Tuning a nanobody against a bacterial DUF1330 protein

Target, a bacterial DUF1330 domain-containing protein: MTVYALNLFDIASRDEYRAYSKRSPQEVAKHGGRVVALGRFRESVTGDVEPRTVLILVEWDSKEAFDSYCNDPELADLHAHRENGASSYIWHLFDRLDDLRPLLKLE

Starting binder, a 115-residue nanobody: QVQLVESGGALVQPGGSLRLSCAASGFTSPILDMRWYRQAPGKEREWVAGMDILIKTISYEDSVKGRFTISRDDARNTVYLQMNSLKPEDTAVYYCNVYSGGSYWGQGTQVTVSS

Backbone model:
């Protein structure tokens, strides 16, 4: 089951995030992920969630693929670079839907 | 209609070279990445190399670094995998994958490295 991983964050250390970003595309690809959107904050239209400056949307082959990336002990140093390089981090998983009907049915 | 056609797979001796091609046609959305995967008999398909156009990176699986090179010809909408210093463990069916509004796969091309 394909999932989307929403990443919203601020850059806390350019050097640490650069270290992460040099290696992470390879490891993401190896574990069955790919970046499908990249954005920079423009403005808030509505909502009460404090905005973050960076948007990265990653499509993962499955929840298990995402977990394998997060839990691979050989990537502990890489994840440390992400944690040191980013702040105010929001990381959410969503199941991919073909349409909205599963969400619009009576509860 | 989207088509991905791989070619260039062959039987080759250890230490030899091959160039795989993947001709892409019929895409109407921007191409965000192009990848090569391989699947050896009895094994799961594994990522080999990728060209990520969105984040502007090229990356390789560790066992092929320095031996394989991914490239593309924008004019012909074709992605290549140059494979040098081939080893028996490189024996597999090689698949092209393109992400453009969705994930698309080619049919595969067989590479066999044997004496």
């Amino acid at each position: 089951m394909t999932v989307y991983a929403l990443n919203l964050f601020d850059i806390a250390s350019r050097d640490e995030y650069r270290a992460y970003s040099k290696r992470s595309p390879q490891e993401v690809a190896k574990h069955g992920g790919r970046v499908v959107a990249l954005g920079r904050f423009r403005e808030s239209v509505t909502g009460d969630v404090e905005p973050r400056t960076v948007l990265i949307l990653v499509e993962w082959d499955s929840k298990e693929a995402f977990d394998s990336y997060c839990n691979d002990p050989e990537l502990a140093d890489l994840h440390a670079h992400r944690e040191n390089g980013a702040s105010s981090y929001i990381w959410h998983l969503f199941d991919r839907l073909d349409d909205l009907r599963p969400l619009l049915k009576l509860e | 209609q989207v088509q991905l056609v791989e070619s260039g797979g062959a039987l080759v001796q250890p230490g030899g070279s091959l160039r795989l091609s993947c001709a892409a046609s019929g895409f109407t959305s921007p191409i965000l990445d192009m990848r090569w995967y391989r699947q050896a008999p009895g094994k799961e398909r594994e990522w080999v190399a990728g060209m990520d156009i969105l984040i502007k990176t090229i990356s390789y699986e560790d066992s092929v670094k320095g031996r394989f090179t991914i490239s593309r010809d924008d004019a012909r909408n074709t992605v290549y995998l140059q494979m040098n210093s081939l080893k028996p463990e490189d024996t597999a069916v090689y698949y092209c994958n393109v992400y453009s509004g969705g994930s698309y796969w080619g049919q595969g091309t067989q590479v066999t490295v044997s004496s």

The site combines a target helix, carrying Pro25, Gln26, Ala29 and Lys30, with strands carrying Gly33 through Leu38 and Glu59. The binder's CDR2 loop lies against a hydrophobic patch around target Val35, CDR1 and CDR3 gather around target Arg34, and framework residues meet the helix. Numbering runs sequentially along each chain and follows no antibody scheme.

All structures and outcomes here come from computational prediction, and none is measured. Each candidate is made from, and compared with, the parent, meaning the best design so far. Replacements are always in the binder.

1. The first candidate carries Asp52→Asn in CDR2, where the aspartate has no consistent contact with the target. With this replacement, predicted binding improves, and the candidate becomes the parent. Asn52 forms a hydrogen bond to the backbone of target Val35, although binder Leu32 loses its contact with target Val36. An amide can donate a hydrogen bond where a charged carboxylate cannot, which probably suits this stretch of backbone.

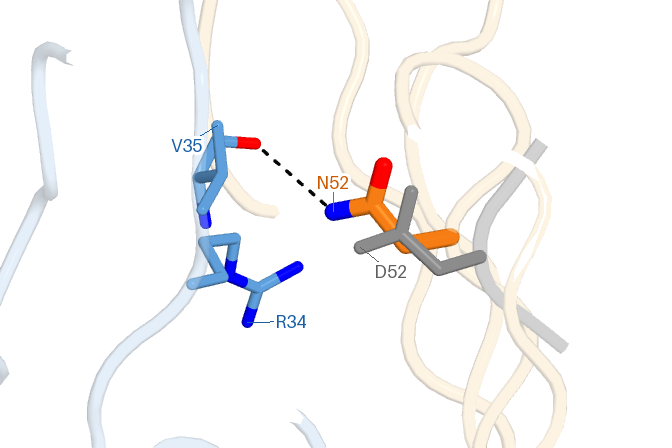
Asp52→Asn beside target Arg34 and Val35, with the old side chain gray, the new one orange and target residues blue. Each close-up shows one of several predicted models, with close polar atoms joined by dashes; the text goes by what most predictions agree on, which may be fewer bonds.

2. Next comes Thr57→Asn/Ser59→Ala/Tyr99→Pro. In the parent, Thr57 touches target Pro25 and Ser59 touches target Gln26, while Tyr99 in CDR3 lies against target Arg34, Val36 and Glu59, hydrogen-bonding to the glutamate. The complex is predicted to hold far less tightly than the parent's. No reliable pose emerges, so new contacts are unknown. Proline removes the aromatic ring and constrains the backbone, making it a plausible cause, though not an isolated one.

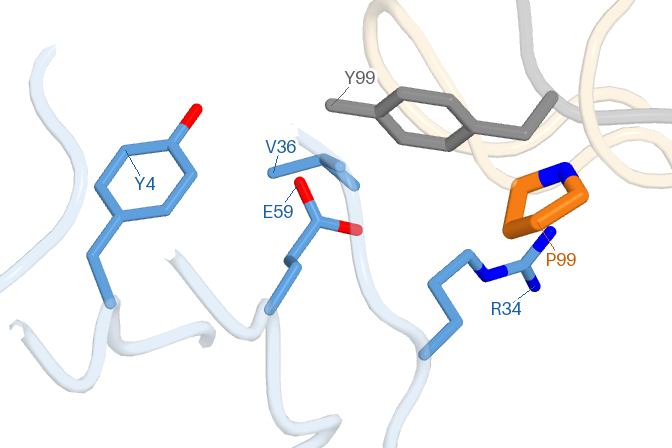
Tyr99→Pro laid onto the parent's pose, near target Arg34, Val36 and Glu59.

3. Arg35→Glu/Leu54→Gly alters CDR1 and CDR2. Binder Arg35 touches target Ala29 and the like-charged Arg34, and hydrogen-bonds to the backbone of target Gly33. Leu54 covers target Val35 through Leu38. Predicted affinity drops sharply, and the binder cannot be placed with confidence. A negative charge near the target's arginine looks attractive, but any benefit may be outweighed by losing the backbone bond and the leucine's hydrophobic surface.

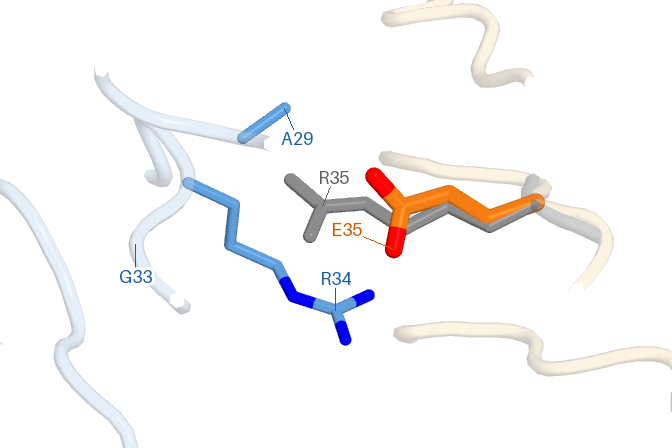
Arg35→Glu laid onto the parent's pose, near target Ala29, Gly33 and Arg34.

4. Arg35→His/Ile55→Tyr replaces the arginine bonded to target Gly33 and an isoleucine resting on target Pro25 and Val35. The variant's computed affinity is greatly decreased relative to the parent. The binder adopts a different pose, with His35 only grazing target Pro25, Gln26 and Ala29, and Tyr55 against target Arg18 and Lys22. Histidine may be too short for the original bond, or tyrosine may fit the original patch poorly.

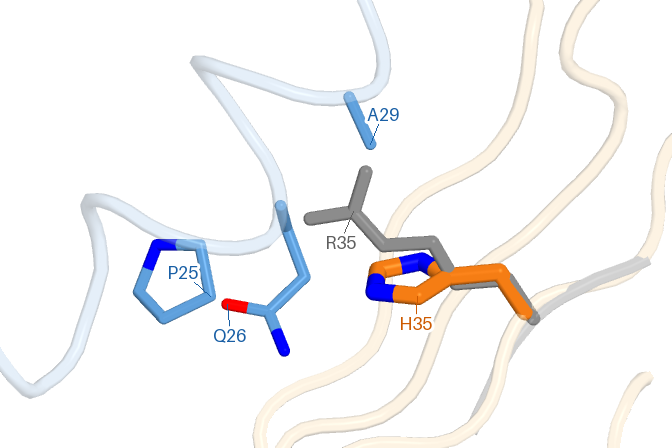
Arg35→His near target Pro25, Gln26 and Ala29, with the parent laid onto the candidate's pose.

5. In Arg35→Tyr/Leu54→Asp, the outgoing arginine contacts target Ala29, Gly33 and Arg34, and the leucine spans target Val35 through Leu38. Following these replacements, the target is expected to be bound far worse than by the parent. There is no dependable pose to inspect. Burying a carboxylate against hydrophobic residues is probably costly, and a rigid tyrosine may not reproduce arginine's backbone bond.

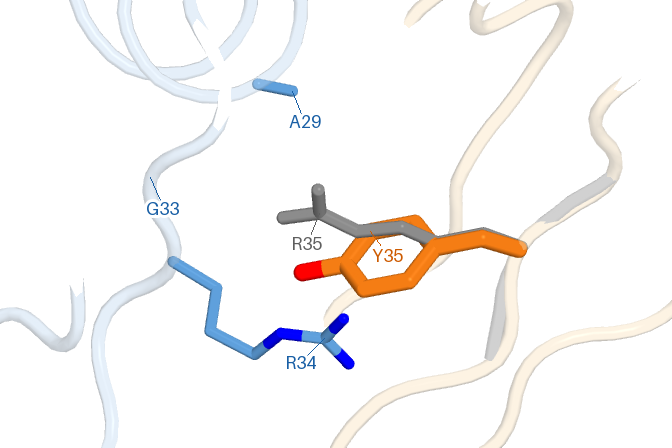
Arg35→Tyr superposed on the parent's pose, beside target Ala29, Gly33 and Arg34.

6. Arg35→Lys/Asn97→Met/Tyr99→Arg changes the surroundings of target Arg34, which binder Arg35 and Tyr99 press against and binder Asn97 holds by a hydrogen bond. One would expect this variant to bind much more weakly than the parent. Its placement is unresolved. The replacements add positive charge near the target's arginine while removing a hydrogen-bond partner, so repulsion is a reasonable guess.

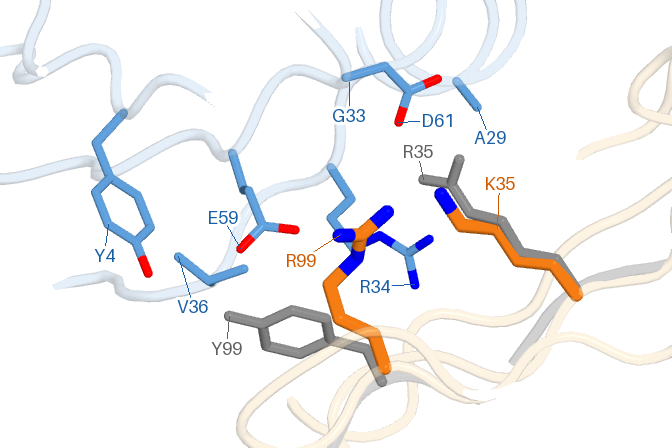
Tyr99→Arg/Arg35→Lys laid onto the parent's pose, among target Ala29, Gly33, Arg34, Val36 and Glu59.

7. Asp33→Ile/Asn52→Met/Tyr99→Ile touches every CDR. Binder Asp33 forms a salt bridge with target Arg34, Asn52 bonds to the backbone of target Val35, and Tyr99 bonds to target Glu59. With these replacements, modelled binding weakens greatly, and no convincing pose appears. None of the new side chains can reproduce those polar interactions, which suggests that hydrophobic surface alone is a poor substitute here.

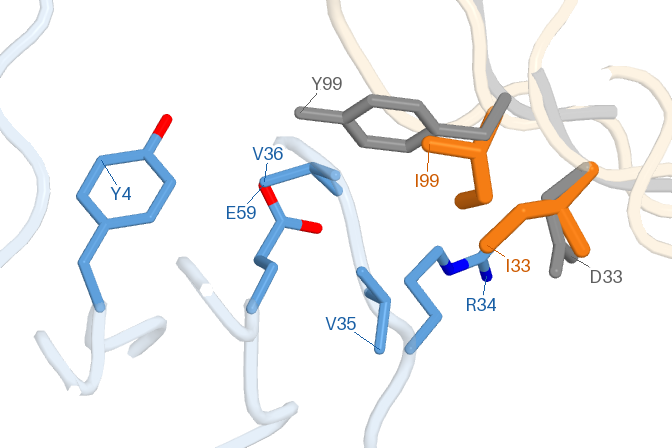
Tyr99→Ile/Asp33→Ile laid onto the parent's pose, near target Arg34, Val35, Val36 and Glu59.

8. Consider Leu54→Tyr/Ile55→Val/Tyr99→Phe. Leu54 and Ile55 share the patch around target Val35, and Tyr99 meets target Arg34, Val36 and Glu59. The resulting complex is predicted to be much looser than the parent's, and its geometry is uncertain. Tyrosine may be too bulky at position 54, and phenylalanine lacks the hydroxyl for bonding to target Glu59, but the separate effects cannot be told apart.

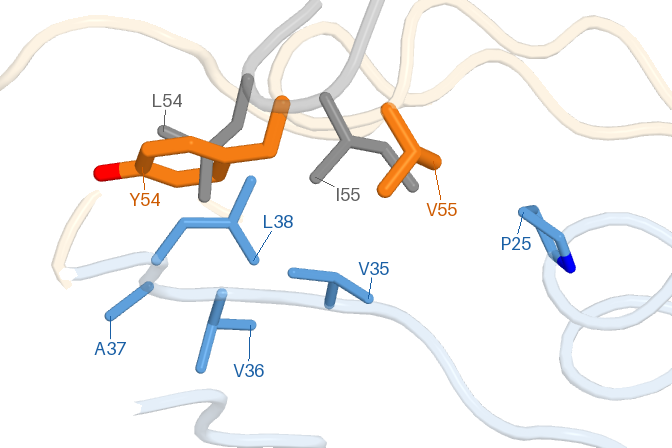
Leu54→Tyr/Ile55→Val with target Pro25 and Val35 through Leu38.

9. Leu54→Val/Ile55→Leu replaces the leucine lying along target Val35 through Leu38 and the isoleucine touching target Pro25 and Val35. Predicted affinity goes up, and both replacements pass into the new parent. Val54 and Leu55 touch the same target residues as their predecessors, so the contacts do not explain the gain. The new aliphatic shapes may simply fit the patch more comfortably.

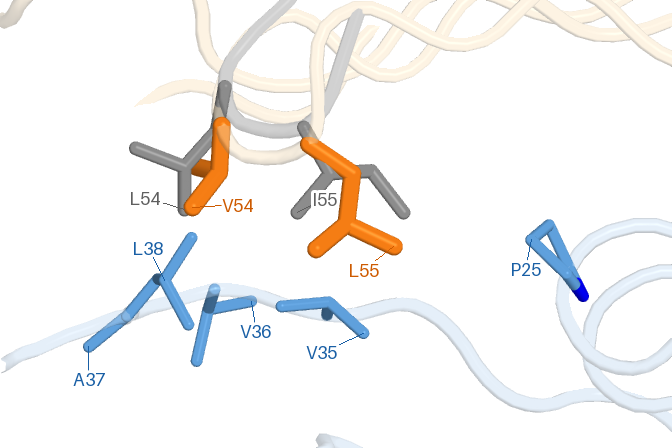
Leu54→Val/Ile55→Leu with target Pro25 and Val35 through Leu38.

10. Asn97→Ser/Tyr99→Phe changes the CDR3 residues that hydrogen-bond to target Arg34 and Glu59, respectively. This variant's computed affinity falls far below the parent's. Phe99 still lies against target Arg34, Val36 and Glu59 but lacks the hydrogen bond, and Ser97 makes no lasting contact. Binder Asp33, though unchanged, loses its salt bridge to target Arg34. These polar interactions seem to support one another as a network.

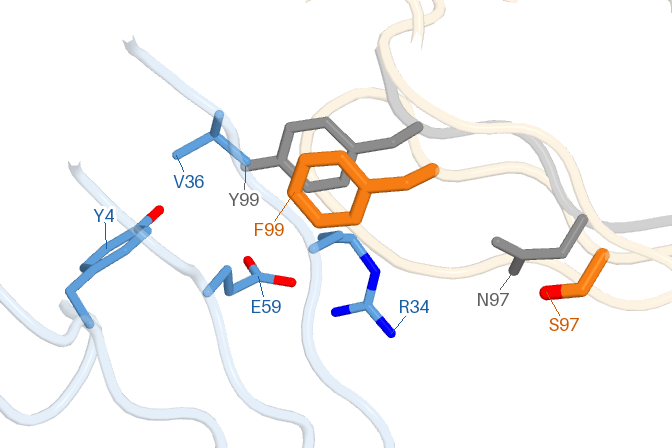
Tyr99→Phe/Asn97→Ser with target Tyr4, Arg34, Val36 and Glu59.

11. Asn52→Lys is a single replacement of the residue bonded to the backbone of target Val35. After this change, the target is predicted to be held far more weakly than by the parent, and no trustworthy pose is found. Lysine can donate hydrogen bonds, but it is long and charged. Since asparagine also outperforms aspartate, the position appears to prefer a compact, neutral donor.

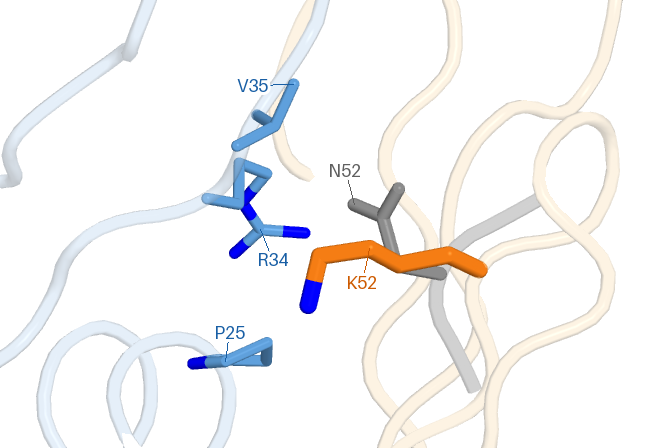
Asn52→Lys laid onto the parent's pose, near target Pro25, Arg34 and Val35.

12. In Ile53→Leu/Thr57→Val/Gly102→Pro, the outgoing Ile53 has no regular target contact, Thr57 rests on target Pro25, and Gly102 just brushes target Arg96. One would expect this variant to bind more tightly than the parent, which it now replaces. Val57 stays on target Pro25, while Leu53 and Pro102 make no steady contact. Valine may suit the nonpolar proline ring, and Pro102 may stiffen CDR3, but no single replacement can be credited.

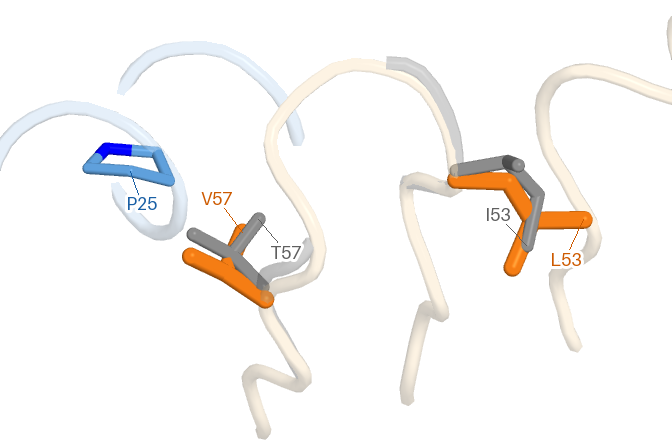
Thr57→Val/Ile53→Leu with target Pro25.

13. Asp33→Pro/Ser59→Gln replaces the salt-bridge partner of target Arg34 and the serine against target Gln26. With this pair, predicted binding weakens severely, leaving no well-defined pose. Proline cannot form the salt bridge and may distort CDR1, while the longer glutamine could crowd the target's helix.

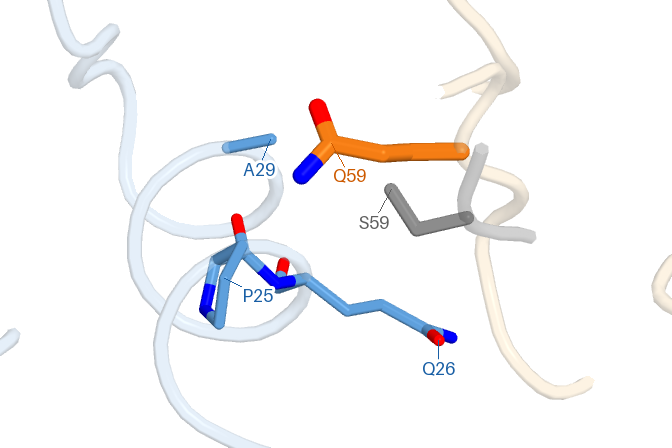
Ser59→Gln with target Pro25, Gln26 and Ala29.

14. Leu55→Trp enlarges a residue that, in the current parent, touches target Val35. The modelled complex binds less tightly than the parent's. Trp55 reaches target Pro25 as well as Val35, so the contacts alone do not account for the loss. The large ring may fit awkwardly, a reminder that touching more of a target need not help.

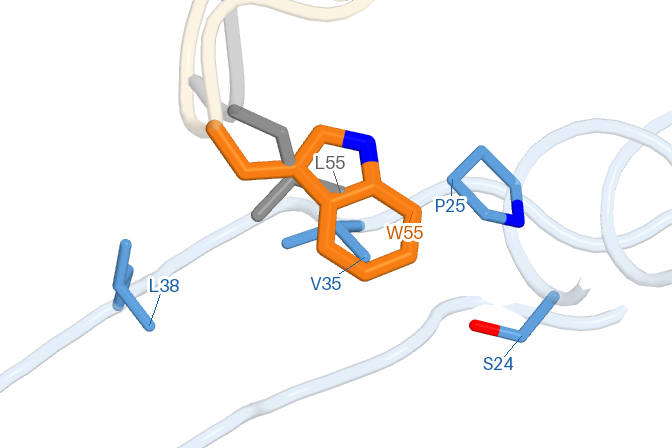
Leu55→Trp with target Ser24, Pro25, Val35 and Leu38.

15. Leu55→Gln/Ser59→Ala/Tyr99→Lys changes the residues that meet target Val35, Gln26 and the Arg34, Val36 and Glu59 cluster, respectively. Predicted affinity goes down. Each new residue keeps those neighbors, and Lys99 forms a salt bridge with target Glu59 in place of tyrosine's hydrogen bond. The new charge pair may not repay the loss of the ring, or the placing of polar glutamine against valine.

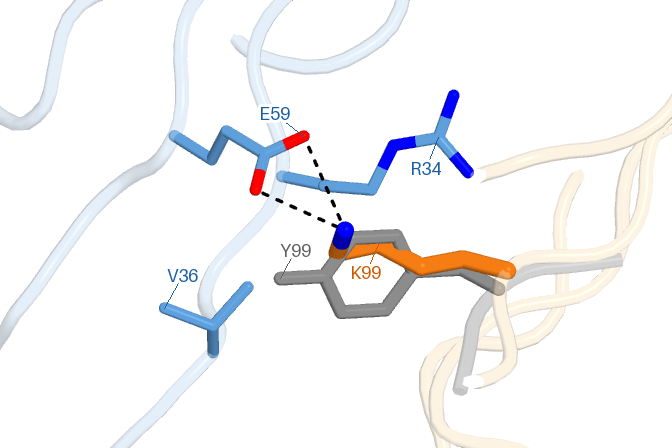
Tyr99→Lys with target Arg34, Val36 and Glu59.

16. Ser59→Thr adds a methyl group to the residue beside target Gln26. The variant's computed affinity roughly matches that of the parent, which is retained. Thr59 touches target Pro25 as well as Gln26. There appears to be room for the methyl, but little to gain from it.

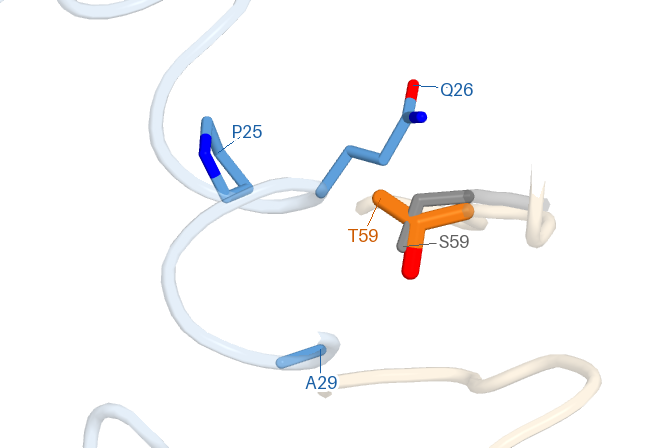
Ser59→Thr with target Pro25, Gln26 and Ala29.

The best design overall is candidate 12, which carries Asp52→Asn/Ile53→Leu/Leu54→Val/Ile55→Leu/Thr57→Val/Gly102→Pro. It is predicted to bind far better than the starting nanobody, and its interface is modelled with confidence.

Final sequence: QVQLVESGGALVQPGGSLRLSCAASGFTSPILDMRWYRQAPGKEREWVAGMNLVLKVISYEDSVKGRFTISRDDARNTVYLQMNSLKPEDTAVYYCNVYSGPSYWGQGTQVTVSS

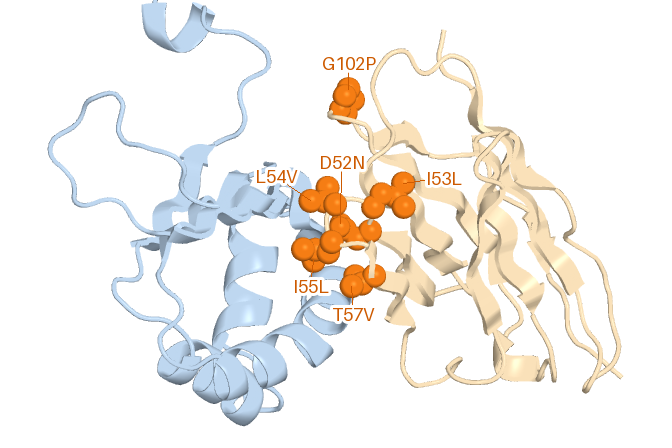
The whole final complex, with the target pale blue, the binder pale orange and side chains that differ from the start as orange spheres.

Against this target, the predictions favor a polar network around target Arg34 next to a modest hydrophobic surface. In that network, binder Asp33 supplies a negative charge and Asn97 a hydrogen bond to the arginine, Tyr99 offers a ring for packing and a hydroxyl for target Glu59, and Arg35 reaches the backbone of target Gly33. Every candidate altering these binder residues fares worse, though always with several replacements at once, so their individual importance is inferred. The clearest evidence concerns binder position 52, where asparagine bonds to the backbone of target Val35 and is favored over both aspartate and lysine.

Over target Pro25 and Val35 through Leu38, the predictions favor medium-sized aliphatic side chains, as in binder Val54, Leu55 and Val57. Binder position 59 accepts serine or threonine. Framework Trp47 rests on the target's helix, and Asp62 and Lys65 hydrogen-bond to target Gln26, but alternatives there are untested. The predictions disfavor tryptophan at position 55 and, less certainly, glycine, aspartate or tyrosine at 54, along with combinations that strip target Arg34 of its polar partners.